# Refining a minibinder against a Cyclonatronum antitoxin

The target is a putative toxin-antitoxin system antitoxin component (TIGR02293 family) from Cyclonatronum, possibly one domain of it: MVHQIRPLMSDPKHINILEDTAVPYLSDKTSRKFLSMARNGLTISELNQLMESAPLTLSDWAHILCISERSLQRYQKSGHRFPVPESEKLLRIGQLFNKGRTVFGSDEKFFGWLKDRSAALGGESPLSLLDSIFGLDMVLDELMRIEHGVFA

The starting binder has 90 residues: MTKKEQARKLGEKLLAFMKELGFSEEEALEKAGQVAKEIRLMSPFLTQRTINLLIDSYKEEFVDEYKESNPEIAEKFEKFFEEVKKEFSQ

Computed backbone of the complex, before any changes:
Amino acid sequence: MVHQIRPLMSDPKHINILEDTAVPYLSDKTSRKFLSMARNGLTISELNQLMESAPLTLSDWAHILCISERSLQRYQKSGHRFPVPESEKLLRIGQLFNKGRTVFGSDEKFFGWLKDRSAALGGESPLSLLDSIFGLDMVLDELMRIEHGVFA
Amino acid sequence: MTKKEQARKLGEKLLAFMKELGFSEEEALEKAGQVAKEIRLMSPFLTQRTINLLIDSYKEEFVDEYKESNPEIAEKFEKFFEEVKKEFSQ
Repeated sequence: MVHQIRPLMSDPKHINILEDTAVPYLSDKTSRKFLSMARNGLTISELNQLMESAPLTLSDWAHILCISERSLQRYQKSGHRFPVPESEKLLRIGQLFNKGRTVFGSDEKFFGWLKDRSAALGGESPLSLLDSIFGLDMVLDELMRIEHGVFA
Repeated sequence: MTKKEQARKLGEKLLAFMKELGFSEEEALEKAGQVAKEIRLMSPFLTQRTINLLIDSYKEEFVDEYKESNPEIAEKFEKFFEEVKKEFSQ
């Protein structure tokens, strides 16, 4: 459920520049925590935790990570620490899922939307776009439009 | 222990600890609440390993904030976070 909270006040130099970003603003201290986590590297244990929270298939996760299912299965069997780019993507995927759950109000609605083809996204599903940081940004932008469209 | 329970437990412990140290309820609630919120934001990725990394990061943050103005308080924060890390490891 999205509520009408942030009317843009008459401070255009501050609000318009910041409110149009695709990613929700995080404080510097919180961003430093995410940065430190990405630099340390997520492991397969953290990926498994994320996977347990979402009704997505192994094939879906392999797509998101841009690896084969065979490689992902091998990581699950023998362990793995993801390098910075993959760790950062996974952290952003977790943030996207948190945001999507909030916008749609339930797991069922959010993941249904994530899997369905979308005209707003050029006929692709949001899920299909998550193999790319640009695609992730497009999906986040669409979530923000859905949330803010309630304000009009 | 669930991820939500870990965030709540750390927040509650930090809140109580800061009040014992003489911080105002307002400041203690603000800082403990922020810690709890940040751990909840990380909830999709909370494992024993990442909880330890986060606790170490909070230890550094709180120690650094007070080490010049009140070294005794900084030392107490260091001990507090080390004790919490041990507790969450069990």

The site is mostly helical. The target offers a hydrophobic patch of Phe34, Met37, Leu50 and Leu91, flanked by Lys29 and Lys33 on one side and Glu46 on the other. The binder meets it with helix 2, helix 3 and the loop between them.

All structures and binding outcomes here are model predictions, not assay measurements. Each step makes substitutions in the binder and compares the result with the parent, the best design so far.

## Step 1: M42K

M42K is strongly disfavored by the calculation. In the parent, Met42 of helix 2 rests against the target's Phe34, Met37 and Leu91. The lysine variant has no reliable placement, probably because burying a charge in this oily patch is costly. The parent stays.

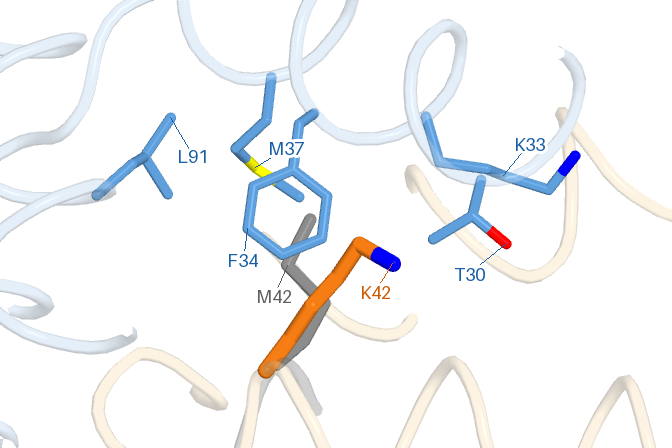
M42K on the parent's pose, with the old side chain gray, the new one orange and target residues, including Phe34, Met37 and Leu91, blue. Dashes in these pictures mark polar contacts in a single prediction; a bond that most other predictions lack is treated as absent in the text.

## Step 2: F45K/L53K

F45K/L53K ranks far lower and is dropped. The binder's loop residue Phe45 nestles among target Leu42, Leu50, Leu90 and Leu91, while Leu53 in helix 3 covers target Met37 and Asn40. With both charged, the model cannot dock the binder convincingly. Either loss of hydrophobic packing could be responsible.

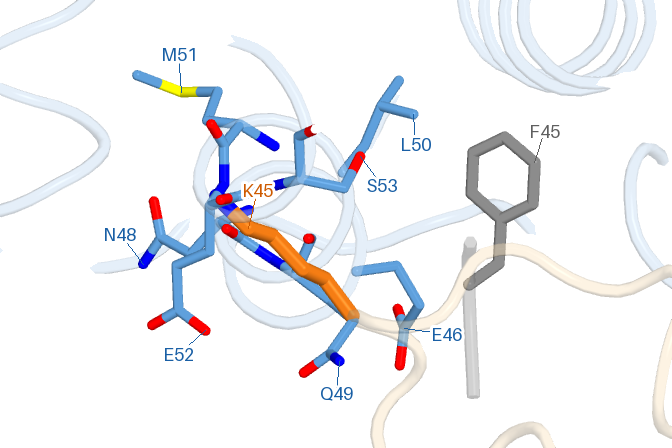
F45K on the parent's pose, near target Glu46, Gln49 and Leu50.

## Step 3: L41F/F45L

L41F/F45L is predicted to be tolerated, with no gain, so the parent stays. The binder shifts, and Phe41 in helix 2 packs against target Pro24, Phe34 and Gln95, where leucine made only glancing contacts. Leu45 gives up target Leu90 and Gly94 but keeps Leu42, Glu46, Leu50 and Leu91. The changes may offset each other.

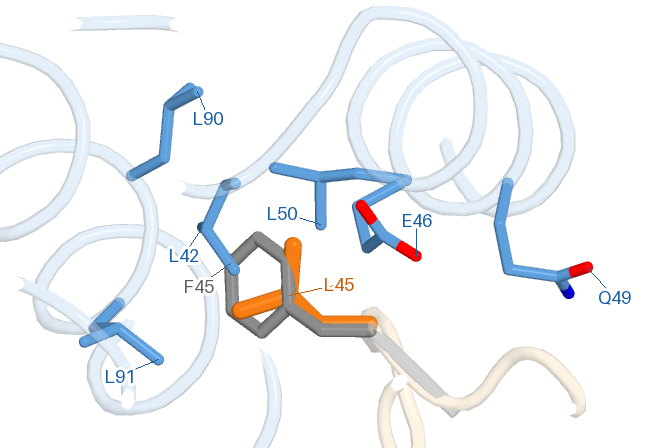
F45L near target Leu42, Leu50 and Leu91, with the parent laid onto the new pose.

## Step 4: P44G/E61W

P44G/E61W is predicted to destabilize the complex greatly and is discarded. Pro44 in the binder's loop makes a backbone hydrogen bond with target Leu50 and touches Gly94, whereas glycine only grazes the surface in a shifted pose. In helix 3, tryptophan forfeits Glu61's salt bridges to target Lys29 and Lys33. A floppier loop and lost charge pairing are both plausible causes.

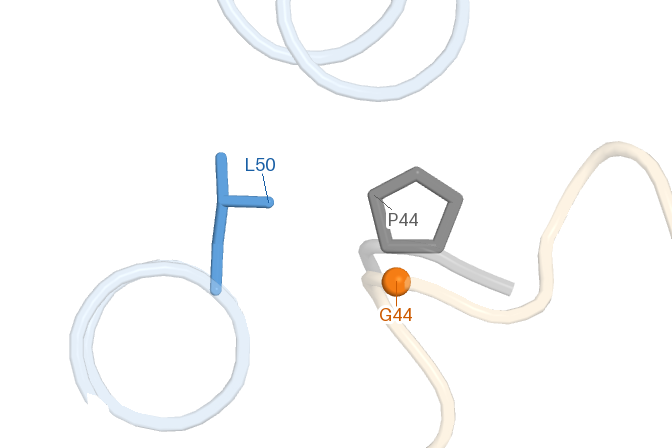
P44G beside target Leu50, with the parent laid onto the new pose.

## Step 5: P44K/Y58E

The calculation heavily disfavors P44K/Y58E, and the parent stands. The binder loses the proline that probably stiffens its loop and the helix 3 tyrosine that lies against target Lys33. Glutamate could in principle pair with that lysine, but no dependable pose emerges to show it.

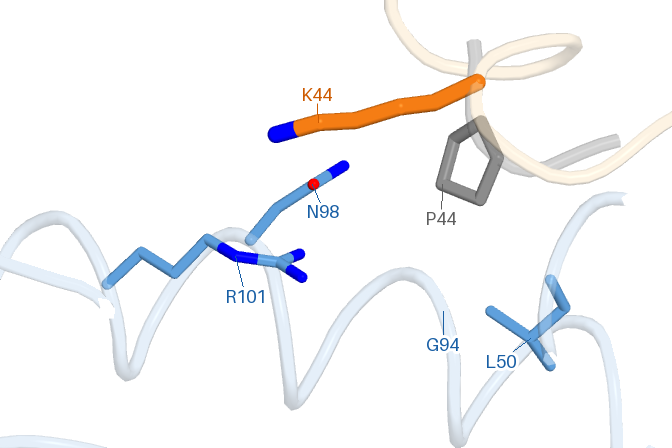
P44K on the parent's pose, near target Leu50, Gly94 and Asn98.

## Step 6: F45K/E65L

F45K/E65L is predicted to be highly damaging and is not kept. The binding mode again becomes uncertain. Since Glu65 in helix 3 only brushes target Lys29, suspicion falls on placing Lys45 among the target's leucines, as in step 2.

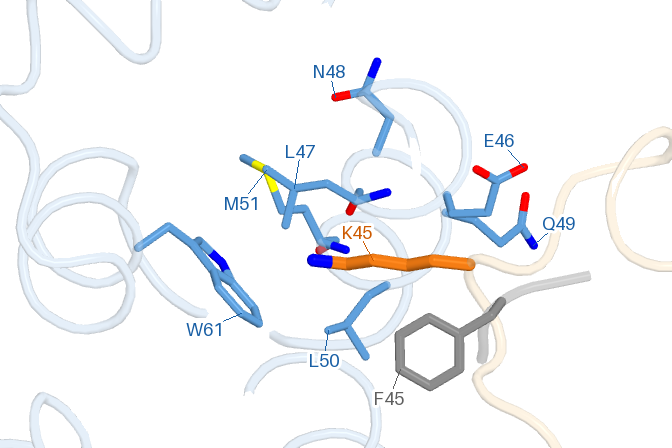
F45K on the parent's pose, near target Glu46, Leu47 and Leu50.

## Step 7: Y58Q/E61Q

Y58Q/E61Q ranks lower, leaving the parent in place. The pose shifts, and the binder's Gln58 still leans on target Lys33. Gln61 hydrogen-bonds to Lys33, but the salt bridges from this position to both target lysines are gone. A neutral amide seems a poor stand-in for the acid, though losing the tyrosine ring may also count.

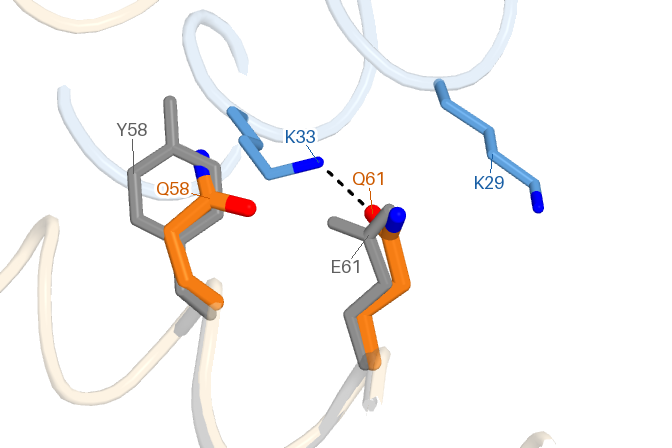
Y58Q/E61Q beside target Lys29 and Lys33, with the parent laid onto the new pose.

## Step 8: K4D/S57L

K4D/S57L is favored by the calculation and becomes the parent. Position 4, in helix 1, has no lasting target contact before or after. In helix 3, Leu57 gives up serine's hydrogen bond to target Lys33 but packs against both Lys33 and Ser36, plausibly exploiting the lysine's nonpolar stem. Salt bridges also form from binder Lys37 to target Asp20 and from binder Glu38 to target Lys33.

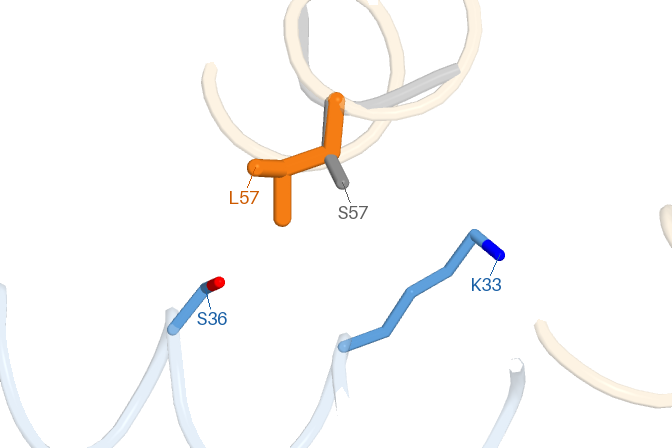
S57L beside target Lys33 and Ser36, with the previous parent laid onto the new pose.

## Step 9: R8K/E12D

R8K/E12D ranks level with the parent and is not adopted. Both helix 1 substitutions preserve charge. Position 8 stays clear of the target, and the shorter Asp12 loses glutamate's contact with target Leu18. The binder's Lys37 also releases target Asp20, suggesting that these outlying contacts matter little.

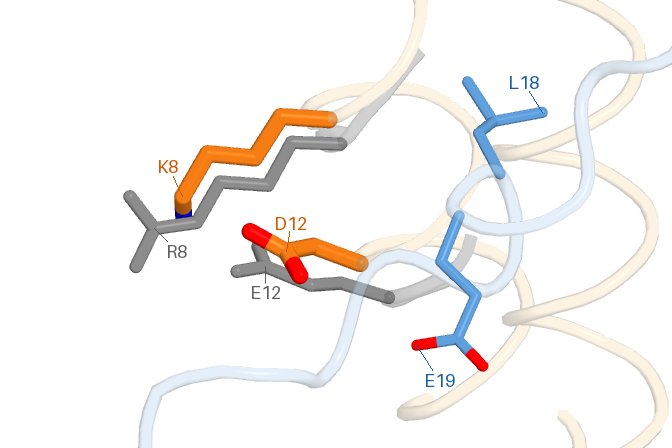
R8K/E12D near target Leu18 and Glu19.

## Step 10: L57A

L57A is predicted to destabilize the complex, so leucine stays. Alanine still touches target Lys33 but cannot reach Ser36, and binder Leu53 loses its contact with target Met37. This single substitution supports the idea that nonpolar bulk at position 57 helped in step 8.

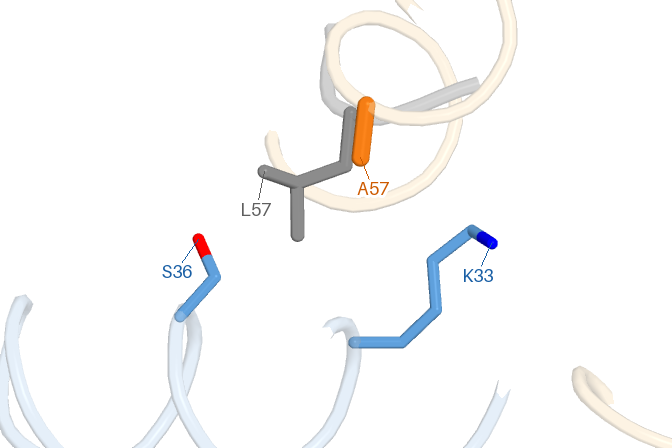
L57A beside target Lys33 and Ser36.

## Step 11: E38W/E65Y

E38W/E65Y ranks far below the parent and is discarded. Glu38 in helix 2 hydrogen-bonds to target Thr30 and pairs with Lys33. Tryptophan adds packing on target Phe34 but loses both polar links, while the binder's Tyr65 finds no steady partner. The pose moves, and binder Glu61 loses its salt bridge to target Lys29. Extra bulk apparently cannot repay the lost polar interactions.

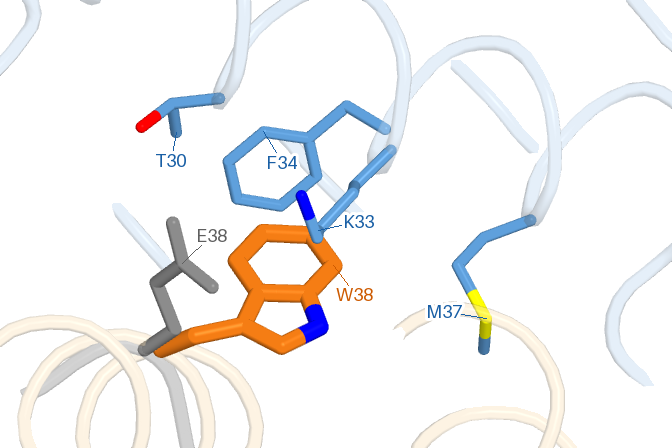
E38W near target Thr30, Lys33 and Phe34, with the parent laid onto the new pose.

## Step 12: L41Q/P44H

The calculation is indifferent to L41Q/P44H, and the parent is retained. The binder's Gln41 keeps a backbone hydrogen bond to target Asn98 but loses Pro24. His44 preserves the backbone bond to target Leu50, packs on Leu50 and Gly94, and hydrogen-bonds to Ser53 and Asn98. Proline is therefore replaceable here, although the new contacts bring no net gain.

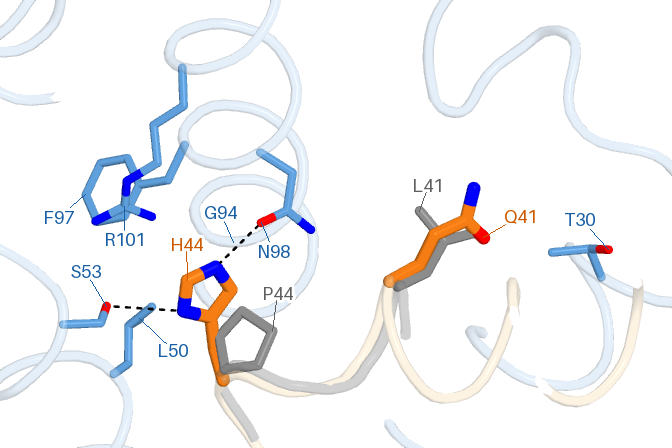
L41Q/P44H near target Leu50, Ser53, Gly94 and Asn98.

## Step 13: L57R/E61Y

L57R/E61Y is sharply disfavored and goes no further. The binder's Leu57 had packed on target Lys33 and Ser36, and its Glu61 had paired with Lys29 and Lys33. The variant has no trustworthy pose, perhaps because it both adds a positive charge and removes a negative one opposite these lysines.

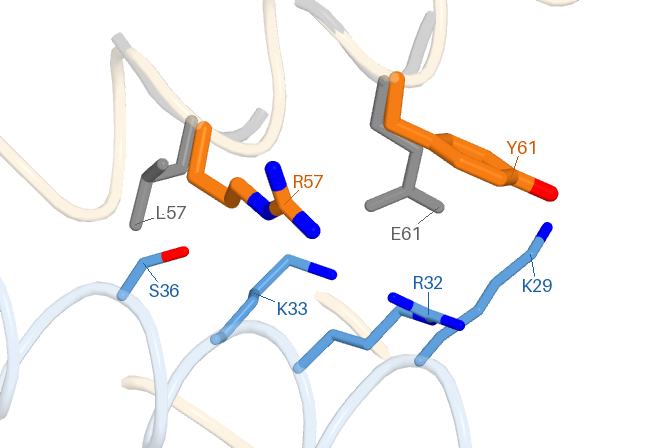
L57R/E61Y on the parent's pose, near target Lys29, Arg32, Lys33 and Ser36.

## Step 14: A32E/L54V

A32E/L54V is predicted to be neutral, so the parent carries on. Position 32 in helix 2 makes no persistent target contact either way. In helix 3, Val54 falls short of target Met37, which leucine touched, and binder Thr50 loses that contact too. Some packing around Met37 appears dispensable.

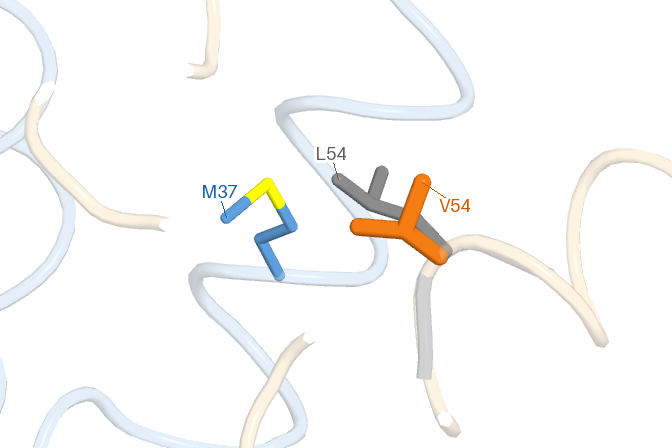
L54V near target Met37.

## Step 15: Q34Y/F45V

Q34Y/F45V is predicted to be advantageous and becomes the parent. In helix 2, the binder's Gln34 hydrogen-bonded to target Thr30. Tyr34 instead packs on Lys29 and hydrogen-bonds to Lys33, a natural role for a ring bearing a hydroxyl. The binder's Val45 covers less than phenylalanine did, keeping target Glu46 and Leu50, while binder Pro44 gains packing on target Asn98. Neither substitution can be credited alone, but position 45 evidently needs no aromatic ring.

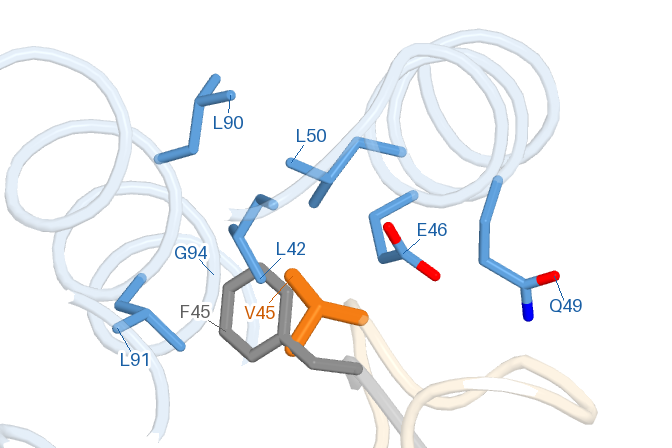
F45V near target Glu46, Leu50 and Leu91.

## Step 16: M42F

M42F is predicted to stabilize the complex and is carried forward. Phe42 keeps the methionine's contacts with target Lys33, Phe34 and Met37 and also reaches Leu91, which Met42 no longer touches in the parent. A rigid nonpolar ring probably fills this patch better, consistent with the poor result for lysine in step 1.

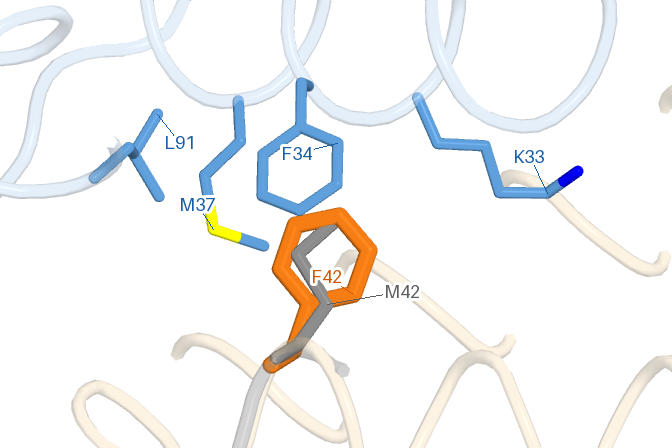
M42F among target Lys33, Phe34, Met37 and Leu91.

## Step 17: K3E

K3E leaves the ranking essentially unchanged and is not kept. In helix 1, Glu3 hydrogen-bonds to target Gln49, which lysine hardly reached, while binder Phe42 loses its contact with target Leu91. These changes may cancel, or both may be minor.

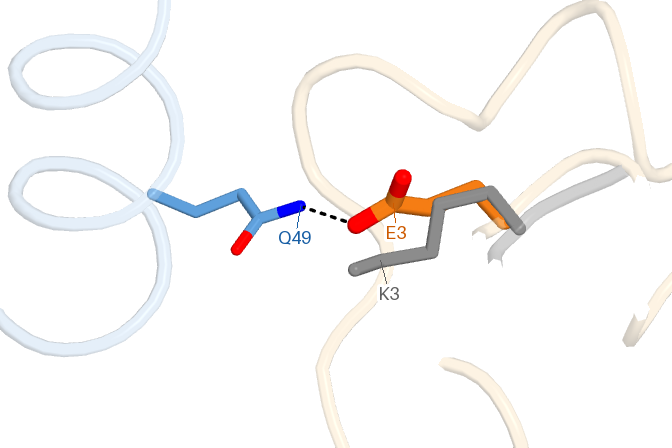
K3E beside target Gln49.

## What this target wants

The best design comes from step 16 and carries K4D/Q34Y/M42F/F45V/S57L. It ranks far above the start, with a confidently predicted interface.

Its sequence is: MTKDEQARKLGEKLLAFMKELGFSEEEALEKAGYVAKEIRLFSPVLTQRTINLLIDLYKEEFVDEYKESNPEIAEKFEKFFEEVKKEFSQ

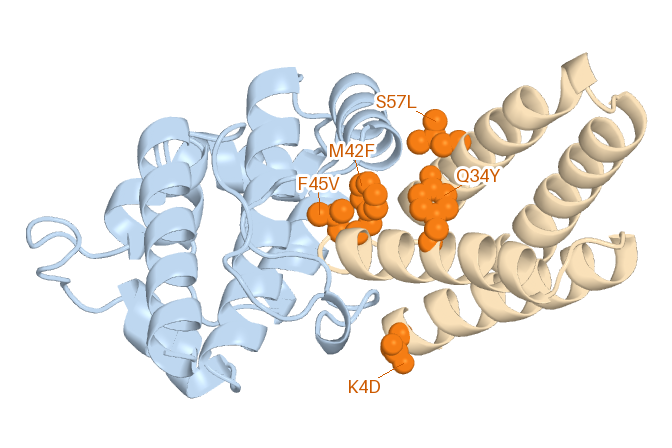
The final complex, with the target pale blue, the binder pale orange and the side chains that differ from the start as orange spheres.

The predictions favor a nonpolar center. Binder position 42 does best with phenylalanine against target Phe34, Met37 and Leu91, and position 57 prefers leucine to alanine against target Lys33 and Ser36. Position 45 accepts phenylalanine, leucine or valine beside target Leu50, while binder Leu53 covers target Met37.

Around the target's Lys29 and Lys33, the favored design has the acids Glu38 and Glu61 and the rings Tyr34 and Tyr58, though these positions were only changed alongside others. Binder Thr47 and Arg49 hold target Glu46 through a hydrogen bond and a salt bridge, but their importance is untested. Binder position 44 accommodates proline or histidine, and the helix 1 positions tried seem permissive.

The predictions argue against lysine at binder positions 42 and 45 and, less directly, against glycine or lysine at 44, arginine at 57, and removing the acids that face the target's lysines.